User: My target is an MntA family adenylyltransferase antitoxin from a Paenibacillus type VII toxin-antitoxin system. How does the starting nanobody sit on it?

Target: MLLDPSIRQHFMRTASEHRNVRRVFLFGSRAKGDADERSDIDLAVEAPEADEREWLEIMHQLEDFETLLAMDIIRLDEASSSLREVIYKEGQIVYEQPKGETKPDELRQRDHAVKGSD

Starting design: QVQLQESGGGLVQAGGSLRLSCAASGTIDNIRVMGWYRQAPGKERELVASISIDGNTSYADSVKGRFTISRDNAKNTVYLQMNSLKPEDTAVYYCAVARLGPYRPGSYRSYWGQGTQVTVSS

Predicted complex (target, then binder):
Amino acid sequence: MLLDPSIRQHFMRTASEHRNVRRVFLFGSRAKGDADERSDIDLAVEAPEADEREWLEIMHQLEDFETLLAMDIIRLDEASSSLREVIYKEGQIVYEQPKGETKPDELRQRDHAVKGSD
Amino acid sequence: QVQLQESGGGLVQAGGSLRLSCAASGTIDNIRVMGWYRQAPGKERELVASISIDGNTSYADSVKGRFTISRDNAKNTVYLQMNSLKPEDTAVYYCAVARLGPYRPGSYRSYWGQGTQVTVSS
């Protein structure tokens, strides 16, 4: 993935502060290696249980860093099925929520590990 | 591009009222959510109130019952009516929006105003 490590770390930290963010994907040219220095940052955020207040916070916190690059943020649960399929196939996970932090009463799979690394 | 112009801040005594306005201009179709953030010295920025295009509102617990957010969709303007103001409400207030783009379903961009100072003296 073609993404500045400090920007990647910012996305991971921001996402981890929201219990309703399940995954964050980088997709588009930066995920495929076709990017140049002017390419947008294309993110997809999986947060189907976030209300509009939390969605506003997620977006603005993700964008809260110094850059001249435009960001395009896809709310994954509102994307078309064809776009979701492309993101799942060609995107790269930047953040995935650890299973034990999601719901207190949820049965937990033992083989789940932290999935934030490449 | 969306430009946000805030107004209505100022100095007011505790118990008083202020009304903030934020007018959006530029590419203003599909503004889905508008909100007010505030940041006091030494504190993290806080989402105070938000309103969706459908009129659904949400408030921080610290302002419920005292602040009212409203939206004029025809003018793409959001308002924050602030009543029963307390010294703890002193902060820079920022307007923010989430806009849905026209070409990819679910694609959002956000925009921020420059902020307006609200000072509540005791």

Model: CDR3 runs along a target strand, with binder G106 and Y108 making backbone hydrogen bonds to target R75 and I73. Binder V33, Y37, L47 and W112 cover a target helix carrying E52, R53, L56, E57 and H60. Numbering is sequential along each chain, with no antibody scheme. All structures and binding effects here are computed, not measured.

User: What does the first step, S52T in CDR2 with A98G in CDR3, do?

Model: The modelled interaction gets much weaker. Binder S52 hydrogen-bonds to target E52, and A98 rests against target M59. The variant cannot be placed reliably, and neither mutation can be blamed alone. The starting design remains the running best.

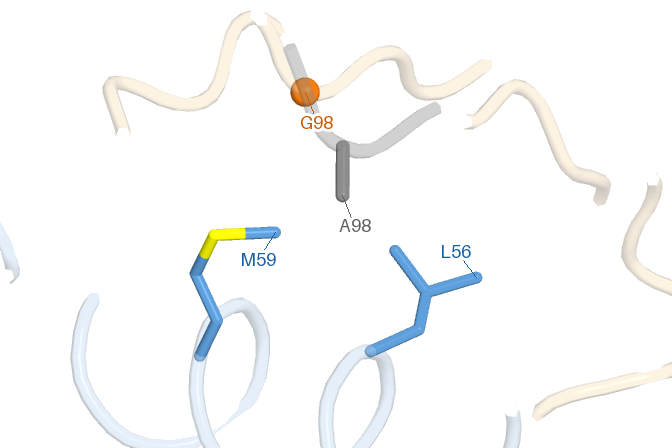
A98G near target L56 and M59, with the old side chain gray, the new one orange and target residues blue. Here and below, any dashes link polar atoms that lie close in one sampled model; the text follows the consensus of the predictions, so the two can differ.

User: And S50L alone, in CDR2?

Model: It is predicted to be deleterious and is dropped. Serine just grazes target R53 and L56. Leucine may be too bulky there, though its contacts are uncertain.

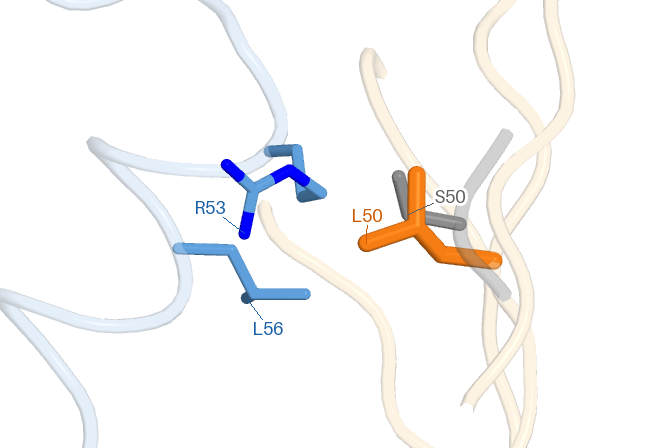
S50L beside target R53 and L56.

User: What about Y59I in CDR2 with A98S?

Model: This pair is predicted to be strongly deleterious and is discarded. Y59 only brushes target R53, while serine puts a hydroxyl where alanine meets the nonpolar target M59. That could be a mismatch, but no dependable structure shows it.

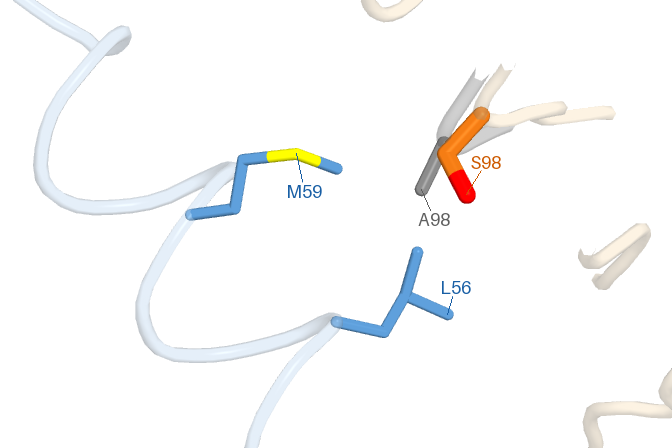
A98S with target L56 and M59.

User: How do S107T and Y111H fare in CDR3?

Model: They weaken the modelled interaction, so the starting design stays. S107 hydrogen-bonds to target D72, whereas Y111 has no lasting target contact. The variant's placement is unclear, leaving the cause open.

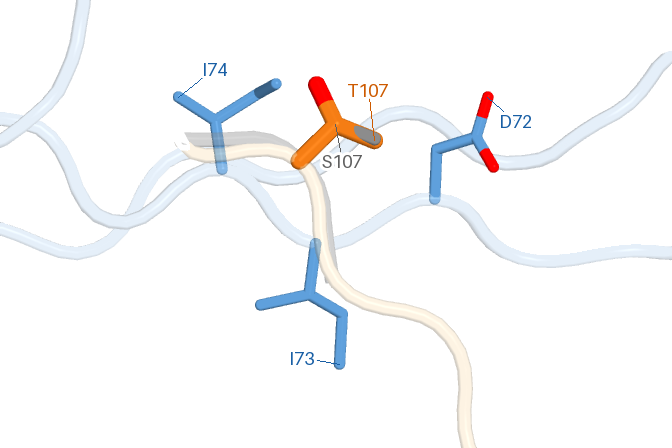
S107T alongside target D72, I73 and I74.

User: What happens with R104Q and Y108F, also in CDR3?

Model: The modelled interaction gets stronger, making this the running best. R104 forms salt bridges with target D42 and D72 and touches F27, I74 and L83; glutamine keeps only L83. F108 loses tyrosine's hydrogen bond to target E78 but still nestles among W55, M59, R75 and E78, with its backbone bond intact.

Elsewhere, binder R32 gains salt bridges to target E52 and E78, while nearing the positive R75. Binder D54 no longer sits close to the like-charged target E52, though the S52 hydrogen bond and A98 packing are lost. The gain may come from this rearrangement of charges, and neither mutation earns sole credit.

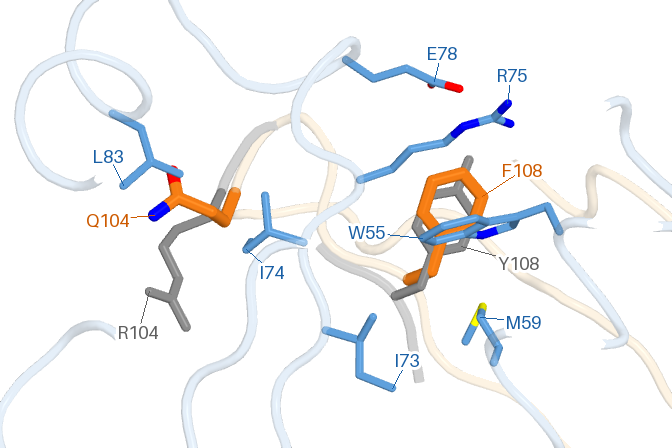
R104Q and Y108F with target residues including W55, M59, E78 and L83.

User: From there, what does R32L in CDR1 do?

Model: It is predicted to be highly deleterious, so R32 stays. The variant has no trustworthy placement, but leucine cannot form salt bridges with target E52 and E78, which likely explains the loss.

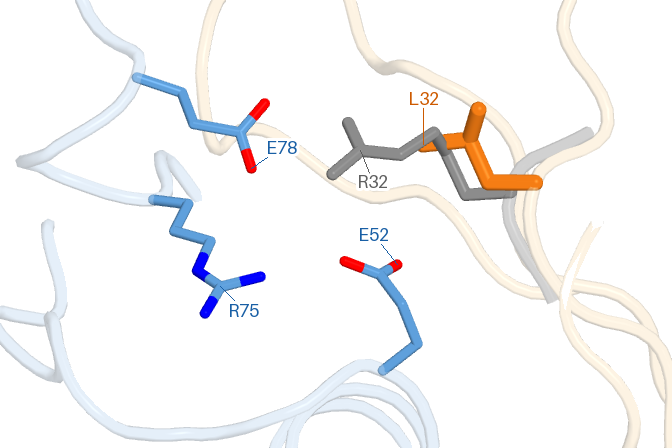
R32L overlaid on the earlier pose, near target E52, R75 and E78.

User: And S52R with S107Y?

Model: The modelled interaction is far weaker, and both are dropped. In the running best, S52 lies against target E52, and S107 skims target I73 and I74. Either larger side chain might crowd the interface, though their positions are unresolved.

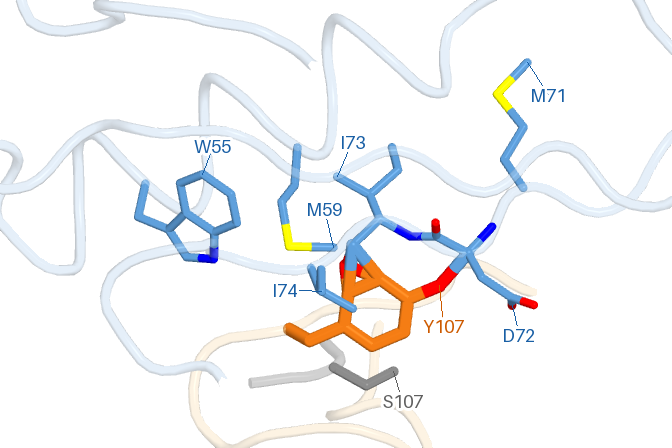
S107Y with target residues including D72, I73 and I74.

User: What about D54N in CDR2 with A98G?

Model: This step is predicted to be strongly deleterious and is set aside. D54 has no steady partner, and A98 now only grazes target L56 and M59. These contacts do not explain the loss; glycine might loosen the base of CDR3.

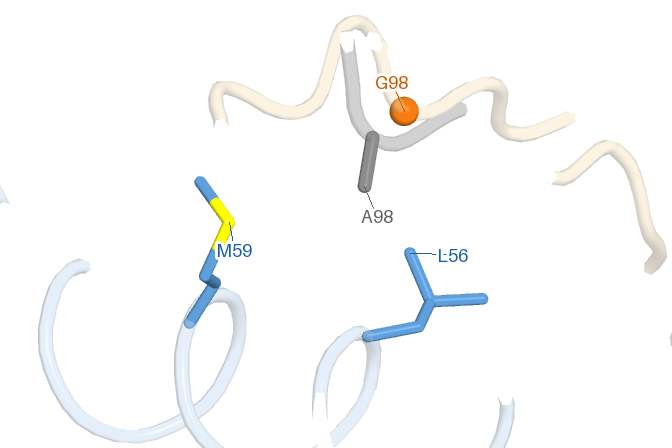
A98G overlaid on the earlier pose, by target L56 and M59.

User: How does G35Y in CDR1 fare?

Model: It makes the modelled interaction much weaker, so glycine stays. G35 sits just within reach of target L56. No reliable pose emerges for tyrosine, whose ring probably has no room against the helix.

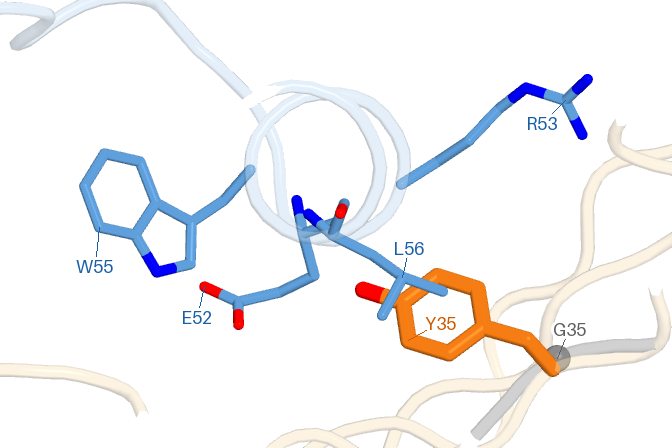
G35Y overlaid on the earlier pose, with target E52, R53, W55 and L56.

User: What do R32K and S110N, in CDR3, do together?

Model: They are predicted to be very deleterious, and neither is kept. Lysine retains the charge but may not span target E52 and E78 as arginine does, and asparagine may disturb the S110 hydrogen bond to target E63. The variant's geometry is too uncertain to say.

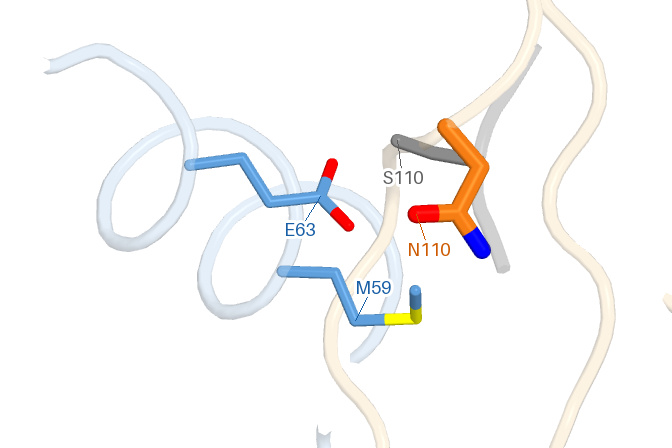
S110N overlaid on the earlier pose, near target M59 and E63.

User: And S107D with S110D?

Model: The modelled interaction weakens sharply, leaving the running best unchanged. The new contacts are unknown, but replacing neutral serines with aspartates near target D72 and E63 plausibly causes repulsion.

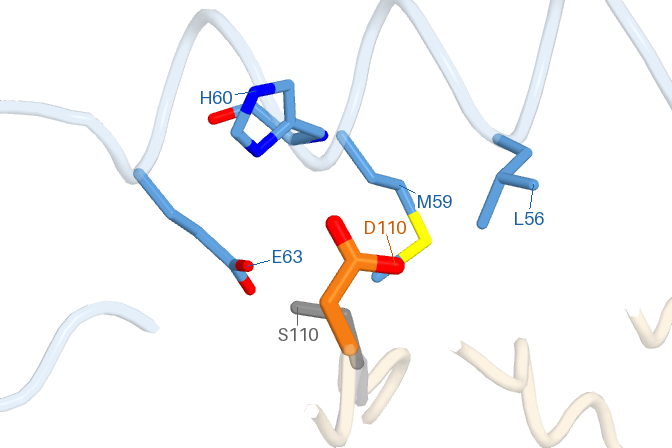
S110D overlaid on the earlier pose, with target L56, M59, H60 and E63.

User: What about S110K alone?

Model: It is predicted to be strongly deleterious and is discarded. Lysine could in principle replace serine's hydrogen bond with a salt bridge to target E63, yet no convincing pose appears. Opposite charge seems insufficient here.

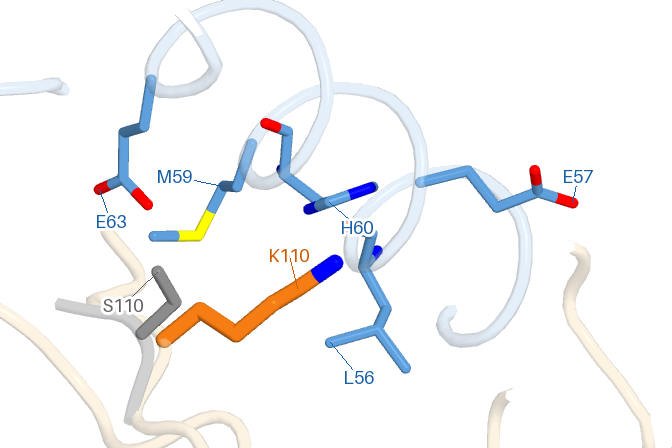
S110K overlaid on the earlier pose, by target L56, M59, H60 and E63.

User: And S110L?

Model: The modelled interaction gets much stronger, and L110 joins the running best. Leucine gives up the hydrogen bond and instead presses against target M59, H60 and E63. This patch of helix appears to reward nonpolar packing more than a polar partner for E63.

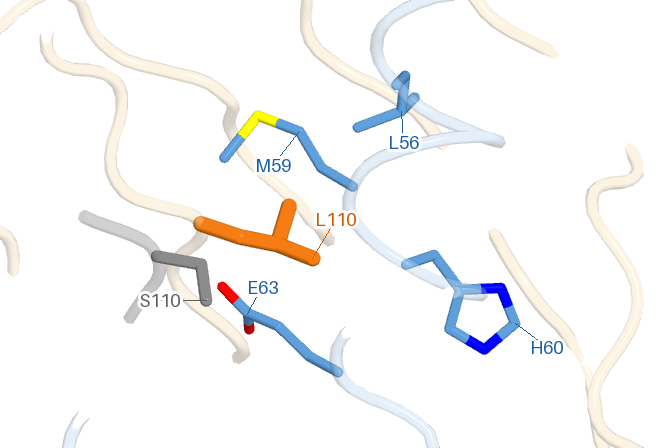
S110L with target L56, M59, H60 and E63.

User: What follows from A98G with L110S?

Model: A far weaker modelled interaction, so A98 and L110 stay. The variant cannot be positioned with confidence. It removes both the leucine that covers the target helix and the alanine methyl near target L56 and M59. Every step containing A98G fares badly, but none tests it alone.

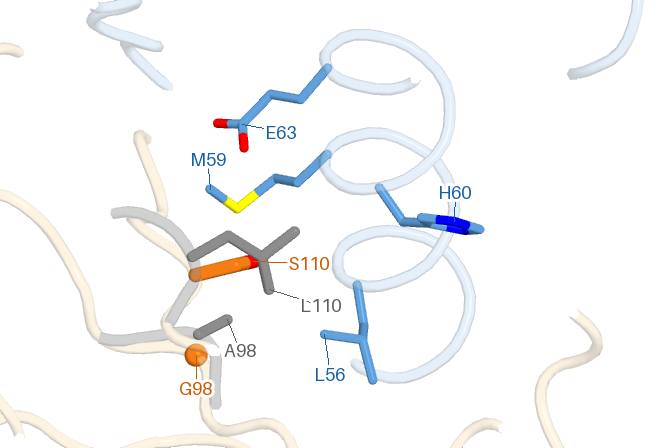
L110S and A98G overlaid on the earlier pose, near target L56, M59, H60 and E63.

User: How does R109K in CDR3 do?

Model: It is predicted to be beneficial and carries forward. In the running best, R109 forms a salt bridge with target D72. Lysine keeps that and adds a hydrogen bond to the backbone of target M71, perhaps because its compact charged tip fits both partners.

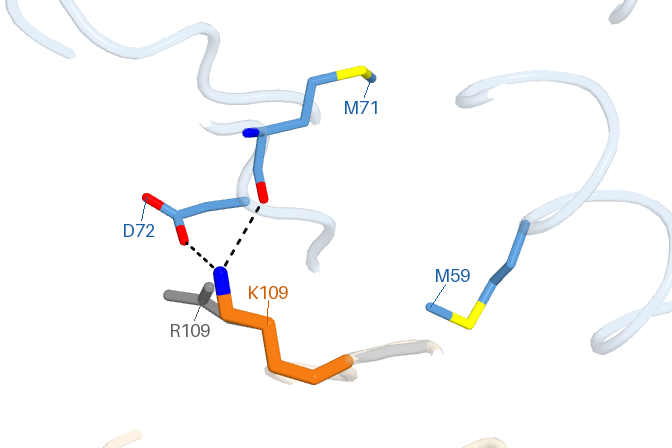
R109K beside target M59, M71 and D72.

User: And G101L with S107M, both in CDR3?

Model: The modelled interaction strengthens, and both are kept. Where serine only skims the target strand, methionine lies against D72 and I74. Position 101 has no steady target contact before or after. Binder Q104 loses touch with target L83, and L110 with target E63. Methionine's packing is a plausible cause, but L101 could also influence the loop's shape.

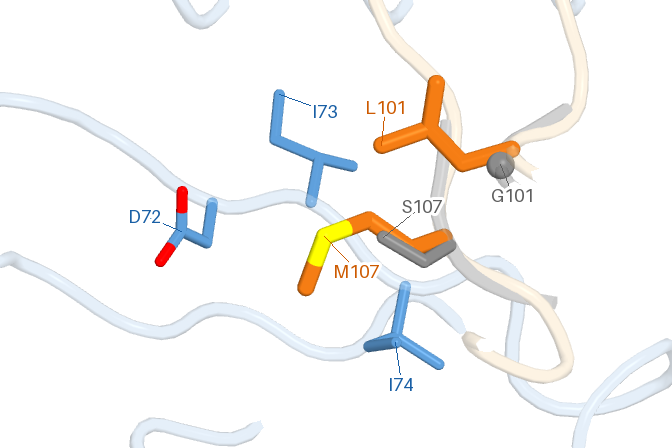
S107M and G101L with target D72, I73 and I74.

User: Which design is best overall?

Model: The one carrying G101L, R104Q, S107M, Y108F, R109K and S110L. Its modelled interaction is much stronger than the starting design's, and its interface is predicted with confidence.

Final design: QVQLQESGGGLVQAGGSLRLSCAASGTIDNIRVMGWYRQAPGKERELVASISIDGNTSYADSVKGRFTISRDNAKNTVYLQMNSLKPEDTAVYYCAVARLLPYQPGMFKLYWGQGTQVTVSS

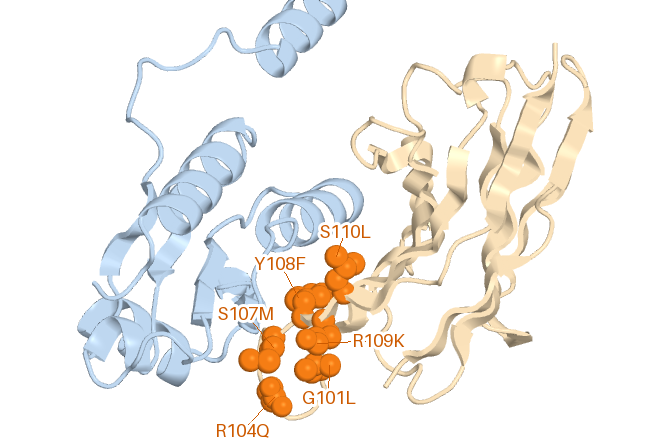
The whole final complex, with the target pale blue, the binder pale orange and side chains that differ from the start as orange spheres.

User: So what does this target want from a binder?

Model: The predictions favor a CDR3 that pairs its backbone with target I73 and R75 and carries nonpolar side chains. The clearest case is binder L110 against target M59 and H60. F108 near target W55 and M59, and M107 on target D72 and I74, fit that pattern, although each arrives with another mutation. Lysine is favored over arginine at 109, though its contacts are not among the final interface's steady ones.

They also favor keeping binder R32 between target E52 and E78, while V33, Y37, L47 and W112, which are never varied, cover the helix. They argue against bulk at binder positions 35 and 50, leucine at 32 and lysine at 110. From paired mutations only, they also caution against replacing A98 or S52, or placing aspartates at 107 and 110.